Interviewer: The target is the ribosome-associated translation inhibitor RaiA from Sphingobacteriales bacterium UPWRP_1.

Target sequence: MKITIQSVQFTAAQPLLDFVERKVSKLGLYFDRITDAEVYLTLDNKSSHIKDKVAKIKLNLPGEQMIATETNKVFEEAVDAAVESLKKQIERYKDKIRQQ

Starting antibody Fv: VH: QVQLVQSGAEVKKPGASVKVSCKASGYAFTFFRISWVRQAPGQGLEWMGVISSSGNTLYAQKLQGRVTMTTDTSTSTAYMELRSLRSDDTAVYYCARLFMGGMDVWGQGTTVTVSS VL: DIQMTQSPSSLSASVGDRVTITCRASEDIEKDLSWYQQKPGKAPKLLIYAASKLHTGVPSRFSGSGSGTDFTLTISSLQPEDFATYYCQQDEIGFTFGQGTKLEIK

In silico complex, binder last:
Amino acid sequence: MKITIQSVQFTAAQPLLDFVERKVSKLGLYFDRITDAEVYLTLDNKSSHIKDKVAKIKLNLPGEQMIATETNKVFEEAVDAAVESLKKQIERYKDKIRQQ
Amino acid sequence: QVQLVQSGAEVKKPGASVKVSCKASGYAFTFFRISWVRQAPGQGLEWMGVISSSGNTLYAQKLQGRVTMTTDTSTSTAYMELRSLRSDDTAVYYCARLFMGGMDVWGQGTTVTVSS
Amino acid sequence: DIQMTQSPSSLSASVGDRVTITCRASEDIEKDLSWYQQKPGKAPKLLIYAASKLHTGVPSRFSGSGSGTDFTLTISSLQPEDFATYYCQQDEIGFTFGQGTKLEIK
Repeated sequence: MKITIQSVQFTAAQPLLDFVERKVSKLGLYFDRITDAEVYLTLDNKSSHIKDKVAKIKLNLPGEQMIATETNKVFEEAVDAAVESLKKQIERYKDKIRQQ
Repeated sequence: QVQLVQSGAEVKKPGASVKVSCKASGYAFTFFRISWVRQAPGQGLEWMGVISSSGNTLYAQKLQGRVTMTTDTSTSTAYMELRSLRSDDTAVYYCARLFMGGMDVWGQGTTVTVSS
Repeated sequence: DIQMTQSPSSLSASVGDRVTITCRASEDIEKDLSWYQQKPGKAPKLLIYAASKLHTGVPSRFSGSGSGTDFTLTISSLQPEDFATYYCQQDEIGFTFGQGTKLEIK
């Protein structure tokens, strides 16, 4: 699975990029039809909240997408939450088709 | 109903090869990977490898070089071939469908006996 | 390779007992762990996946917990049909199994 990571208005350190790649690549183990993933790491400057790190993850499949967006005080937590959301989306989708 | 139906029992001599089939029915075959697991008499479960419907494989390190897994999407069938058989390859061989890391549907098992 | 070690290797218990079986991974596997039940001459059956998620049709007396390296399968009130061998399996790297825990009637 090809993974593209874009950090917006900041430079992501290599440990963060490695973390994202490791976490996102595992989603391919649950769903063969994923062709690639696009990861967007952004800062939410409009909020005075301490949770201003945004992770948006898009999984591209033939003819469709699965998307999760999560916000936290650190990017790693936001990425973890987004990956968990996508695992739940994958599970719901596959649960429907495994019983048919 | 969801089923995995495996080919019948085999008796082989050391040095031969065996190819076990696993026919899936009742679900969208191309959406799930198939894992192969074996169990020697009186022993625990041993993972052998996994294959996707597109042919991507990962093999257990112990079996690397002796095992080949394939699929035929037109017949919804997975295959496992084990070469250079030894007596300690005597086992029941299972195929299983993967769901979120767990093996949620299992074939009935194929007994392979390797004896001189 | 990730090694999975189950404890105990065998266990005797009576109907109605609370039973706990543990599984230890050699590396952090997060929640990537499944539990199986196997009876003699039968294929294994999935009980729990993702450490704690009960598979469809599995009785609620079965539960799973843990994360990281230490995991537990609990049967809250043992039934006659629960006498079997139990296996854990990780799915972080490959799909390796523990050596099994045989649960016998006392």

Designer: None of these binders has been made or assayed, so every structure and binding effect is a prediction.

Interviewer: Numbering runs sequentially along each chain, with H: for heavy, L: for light and no prefix for the target. What happens with H:R97S in CDR-H3 plus L:Y49R in the framework?

Designer: Predicted binding is reduced. H:R97 lies against R98 and hydrogen-bonds to its backbone, despite their like charges. Serine offers a hydrogen bond but loses the packing. L:Y49 trades its packing and hydrogen bond with E91 for a salt bridge. Close fit may matter more than charge here, though either replacement could be responsible.

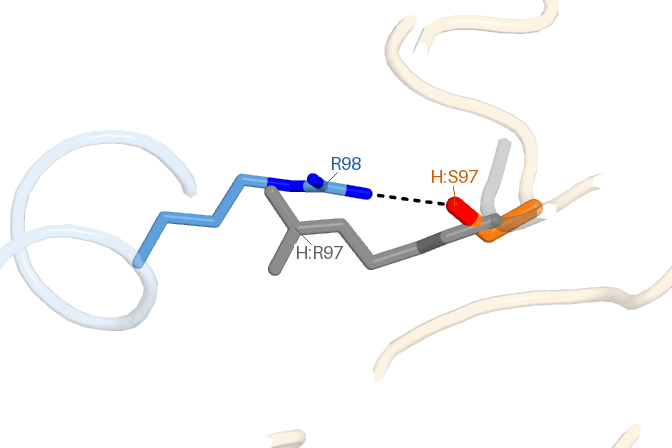
H:R97S beside R98, with the old side chain in gray, the new one in orange and the target in blue. The close-ups each come from a single predicted structure, whose polar contacts are dashed; the text goes by what most predictions agree on, which may be fewer bonds.

Interviewer: What about H:F99Y, in CDR-H3?

Designer: It is predicted to destabilize the complex. Phenylalanine rests on E91, K94, D95 and R98 along a target helix. Tyrosine stays against K94 and R98 and hydrogen-bonds to D95, but the H:R97 bond to the R98 backbone disappears. Accommodating the hydroxyl may disturb the loop, so the starting design stays.

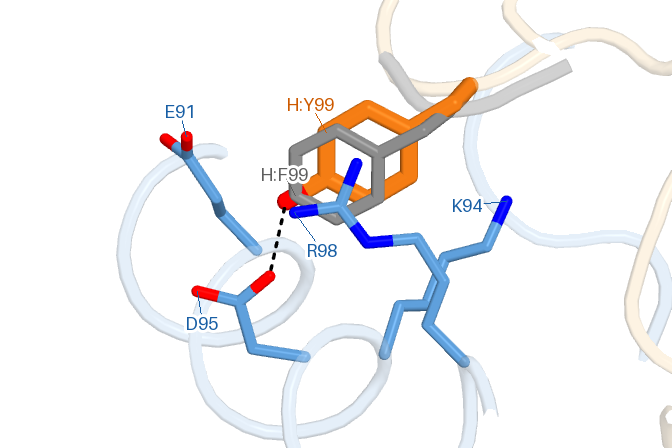
H:F99Y with E91, K94, D95 and R98.

Interviewer: And H:F31E, in CDR-H1?

Designer: Predicted binding is improved, making this the best design so far. Glutamate gives up the ring's contacts with the target's F31 and R33, but keeps the packing against Y93 and I97 and the backbone hydrogen bond to K94. It also hydrogen-bonds to Y93, while L:D91 gains a bond to Y30. An acid plausibly suits this patch, which is bordered by basic residues.

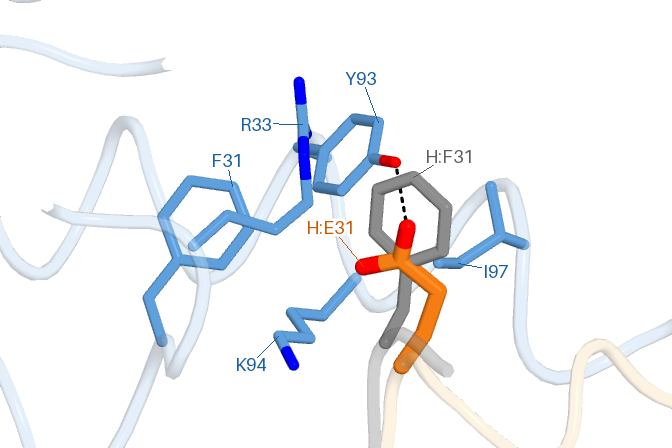
H:F31E among the target's F31, R33, Y93, K94 and I97.

Interviewer: Building on that, how does H:G26R in CDR-H1 fare with H:F99T?

Designer: Predicted binding is sharply reduced. H:G26 only grazes Q100, whereas H:F99 covers K94, D95 and R98. The mutant has no reliable modelled placement, so its contacts are unknown. Threonine may be too small to replace the ring, and arginine adds positive charge near a basic stretch.

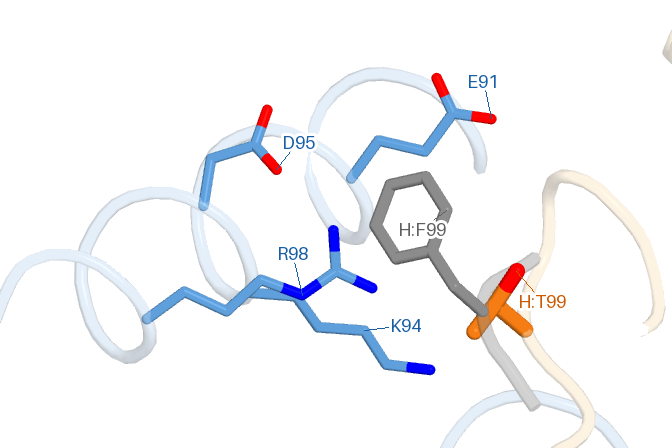
H:F99T with E91, K94, D95 and R98.

Interviewer: What does L:D91Y do in CDR-L3?

Designer: It reduces predicted binding and is dropped. Aspartate hydrogen-bonds to Y30, while tyrosine merely brushes it. Losing that bond probably outweighs the contacts gained elsewhere, between H:V2 and Q99 and between H:R33 and the L29 backbone.

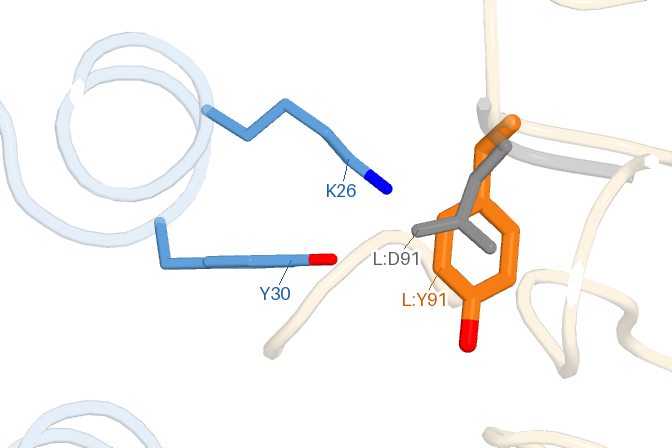
L:D91Y near K26 and Y30.

Interviewer: How about H:F32M, in CDR-H1?

Designer: This replacement is predicted to destabilize the complex severely. Phenylalanine spans K94, I97 and R98, but methionine reaches only R98. Both are hydrophobic, so the likely difference is shape: a broad, rigid ring can cover I97 and the carbon stems of the basic residues together.

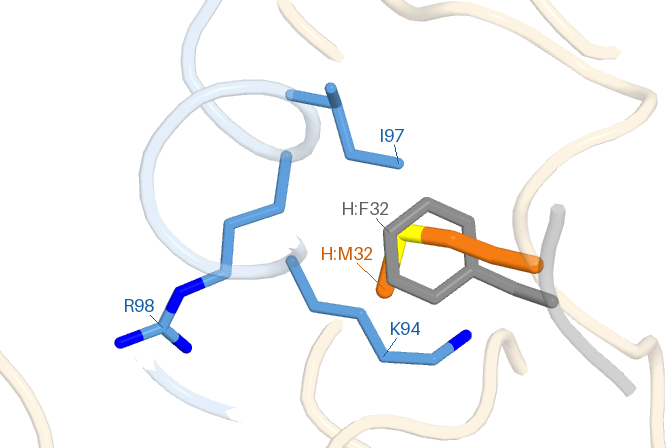
H:F32M against K94, I97 and R98.

Interviewer: Suppose CDR-H3 takes H:F99E, H:M100N and H:G101I together.

Designer: Predicted binding falls steeply. In the best design so far, H:F99 lies along the helix, H:M100 nestles against Y30, I90 and E91, and H:G101 skims Y30. The mutant cannot be positioned with confidence. Making hydrophobic anchors polar could be costly, as could crowding the glycine's place, but the effects cannot be separated.

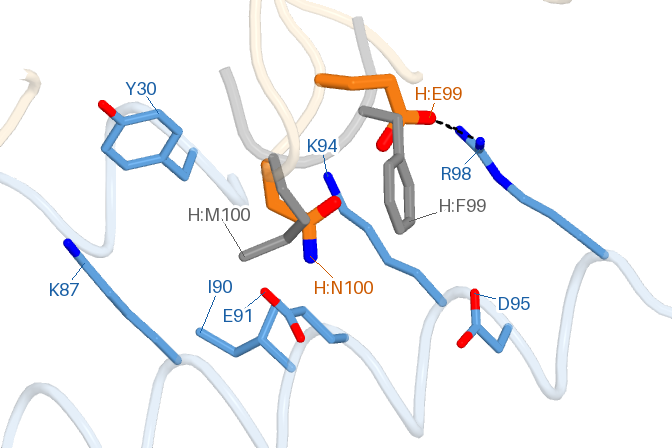
H:M100N and H:F99E with Y30, K87, I90, E91, K94, D95 and R98.

Interviewer: What comes of H:G26L and H:R33W in CDR-H1, combined with H:F99S?

Designer: The result is a large reduction in predicted binding, with no trustworthy arrangement of the complex. H:G26 has little contact to lose, but H:R33 sits against L29 and D32 and forms a salt bridge with D32, which tryptophan cannot do. Serine also removes the H:F99 ring. Any of the replacements may contribute.

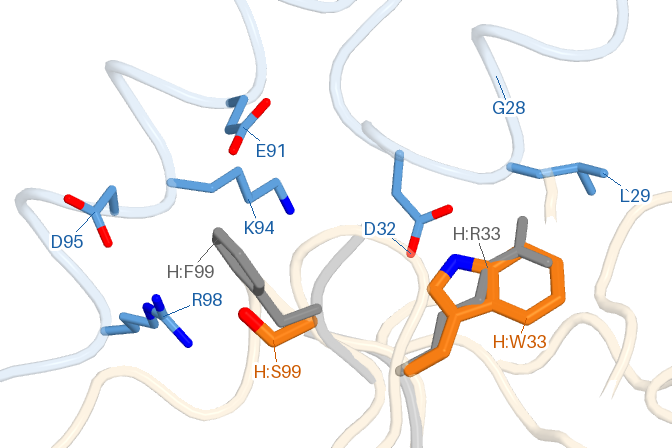
H:R33W and H:F99S, overlaid on the earlier design's pose, with G28, L29, D32, E91, K94, D95 and R98.

Interviewer: And H:A28P in CDR-H1 with L:H55D in CDR-L2?

Designer: The pair is predicted to stabilize the complex, and both are carried forward. Alanine makes no lasting contact, whereas proline settles against I97 and may stiffen the loop. At L:55, a hydrogen bond to R98 becomes a salt bridge, joining the one from H:D104. Either change could account for the gain.

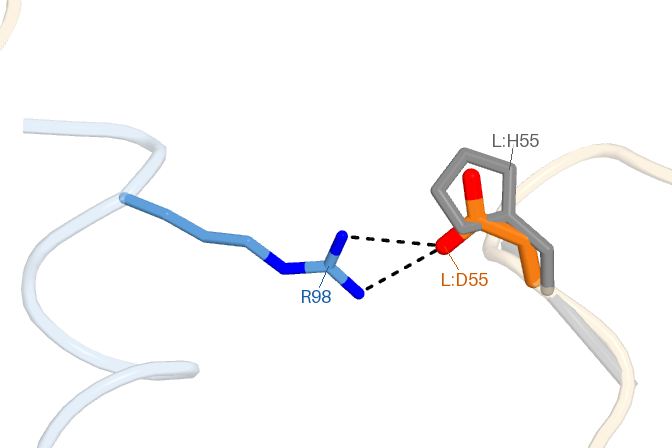
L:H55D beside R98.

Interviewer: What about L:D91H, L:E92F and L:I93E, all in CDR-L3?

Designer: Predicted binding is improved, and this mutant becomes the best design so far. Histidine keeps the hydrogen bond to Y30 and adds packing against L29 and Y30. Unlike the earlier tyrosine, it seems to provide a ring while preserving the bond. L:F92 gives up a salt bridge with K26, but leans on that lysine and hydrogen-bonds to it through the binder's backbone. Neither residue at L:93 makes persistent contact. Elsewhere, H:E31 gains a salt bridge with K94, and L:D32 loses its bond to Y30. The credit belongs to the set.

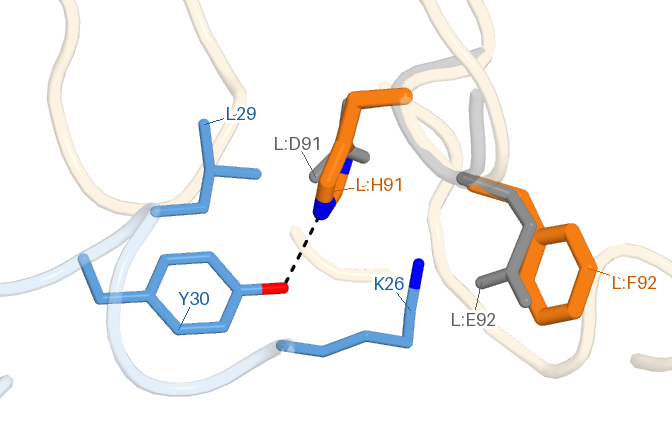
L:D91H and L:E92F with K26, L29 and Y30.

Interviewer: Back in CDR-H1, what is the effect of H:E31G?

Designer: Binding is predicted to be reduced, so glutamate stays. Glycine keeps only the backbone hydrogen bond to K94. Gone are the salt bridges to the target's R33 and K94, the bond to Y93 and the packing against Y93 and I97. New hydrogen bonds from H:S53 to D32 apparently cannot compensate.

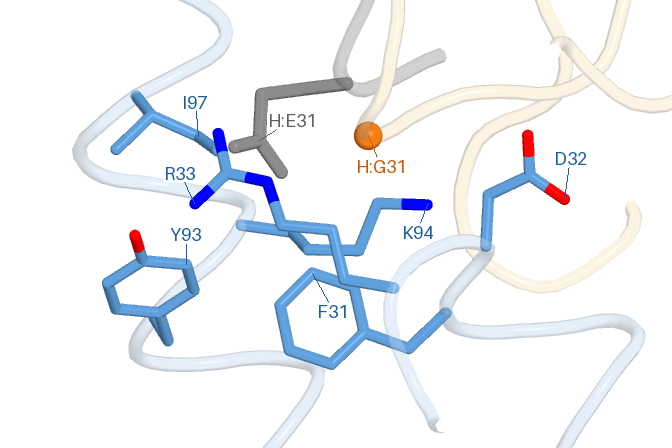
H:E31G among the target's F31, D32, R33, Y93, K94 and I97.

Interviewer: How do H:G26A, H:R97Q and H:M100L fare together?

Designer: They are predicted to destabilize the complex greatly, leaving its geometry uncertain. H:G26 is only marginally in touch with Q99. Glutamine may not reproduce the fit of H:R97 against R98, and branched leucine may not follow methionine's path among Y30, I90 and E91. These modest-looking replacements are not tested separately.

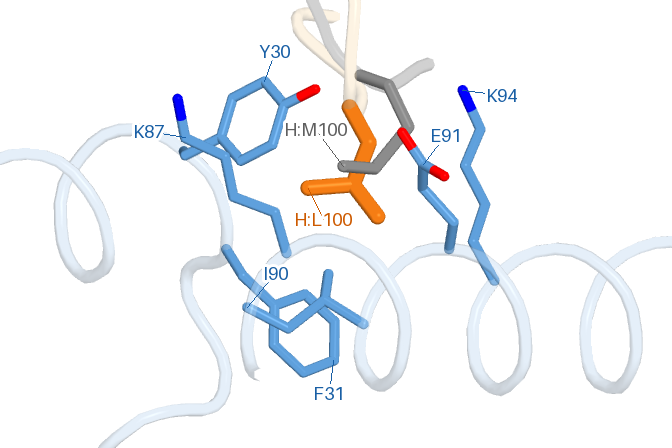
H:M100L with the target's Y30, F31, K87, I90, E91 and K94.

Interviewer: What happens with H:P28Y and H:R33Y in CDR-H1?

Designer: Predicted binding is essentially unchanged, and neither is adopted. H:Y28 contacts I97, as proline does. H:Y33 preserves arginine's packing against L29 and D32 and its hydrogen bond to the G28 backbone. The salt bridge to D32 goes, but H:S54 gains a hydrogen bond there. Both positions appear to have some tolerance, unless opposing effects cancel.

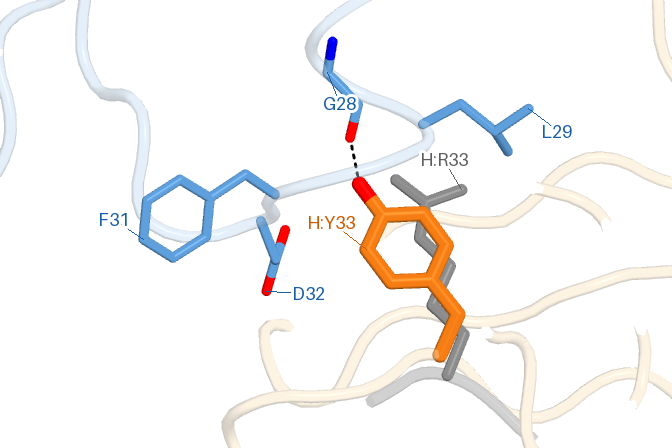
H:R33Y with the target's G28, L29, F31 and D32.

Interviewer: And H:R97H paired with L:F92D?

Designer: Predicted binding is greatly reduced, and no dependable bound structure emerges. Histidine is shorter than arginine and may miss the R98 backbone, while aspartate removes the ring resting on K26. Earlier designs accommodate an acid at L:92, which casts some suspicion on H:R97H without establishing it as the cause.

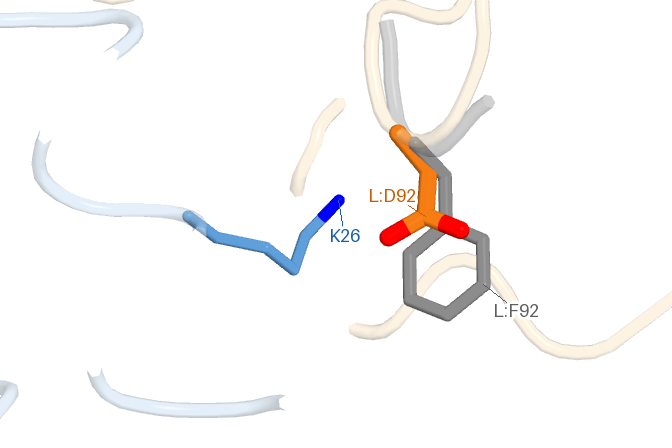
L:F92D near K26, with the mutant overlaid on the earlier design's pose.

Interviewer: What about H:L98Y and H:M100F in CDR-H3, along with L:Y49V?

Designer: A strong destabilization of the complex is predicted, with no clear binding position. H:L98 scarcely reaches L29, and H:M100 fits against Y30, I90 and E91, so rings could crowd this loop. Valine cannot supply the hydrogen bond from L:Y49 to E91. Without new contacts to inspect, these explanations remain tentative.

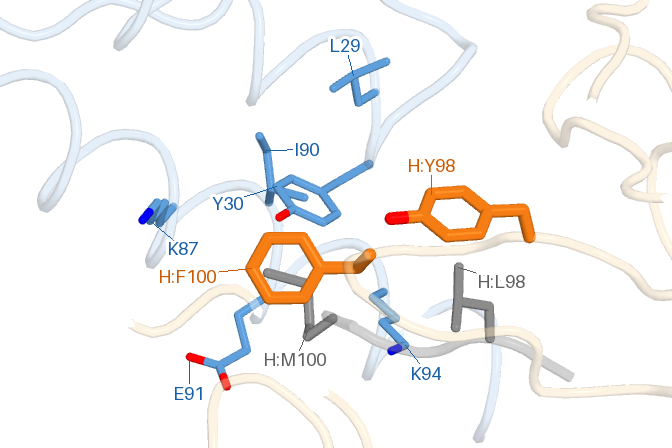
H:M100F and H:L98Y with L29, Y30, K87, I90, E91 and K94.

Interviewer: Which design comes out best overall?

Designer: The one carrying H:A28P, H:F31E, L:H55D, L:D91H, L:E92F and L:I93E. Its predicted binding is greatly improved over the start, and its interface is modelled with confidence.

Final sequence: VH: QVQLVQSGAEVKKPGASVKVSCKASGYPFTEFRISWVRQAPGQGLEWMGVISSSGNTLYAQKLQGRVTMTTDTSTSTAYMELRSLRSDDTAVYYCARLFMGGMDVWGQGTTVTVSS VL: DIQMTQSPSSLSASVGDRVTITCRASEDIEKDLSWYQQKPGKAPKLLIYAASKLDTGVPSRFSGSGSGTDFTLTISSLQPEDFATYYCQQHFEGFTFGQGTKLEIK

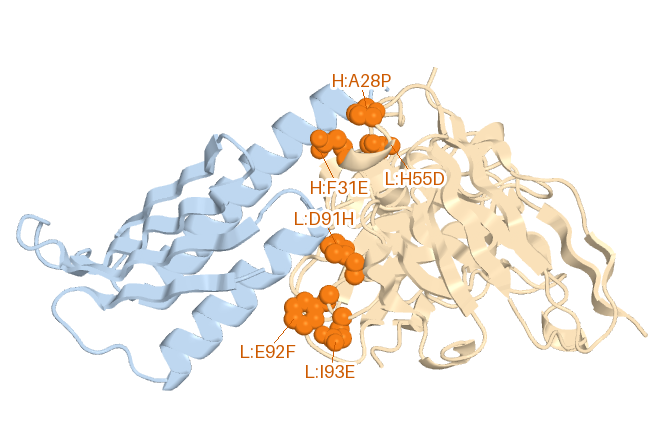
The whole final complex, with the target in pale blue, the binder in pale orange and side chains that differ from the start as orange spheres.

Interviewer: What does this target want from a binder?

Designer: The predictions favor close packing along the helix from I90 to R98, with acids at its basic residues. The clearest evidence, from single replacements, supports phenylalanine at H:32 and H:99 and glutamate at H:31, beside Y93, K94 and the target's R33.

With less certainty, they favor keeping H:M100 against Y30 and I90, H:R97 against R98, and L:Y49 against E91. Proline at H:28 suits I97, and aspartate at L:55 suits R98. On the other helix, they favor a ring that still hydrogen-bonds to Y30, as L:H91 does, and phenylalanine at L:92 against K26.

The changes to avoid are methionine at H:32, tyrosine at H:99 or L:91, and glycine at H:31. Every mutant with several CDR-H3 replacements also has much weaker predicted binding. A new hydrogen bond or salt bridge is not enough to judge a replacement by, because the packing it displaces may be worth more.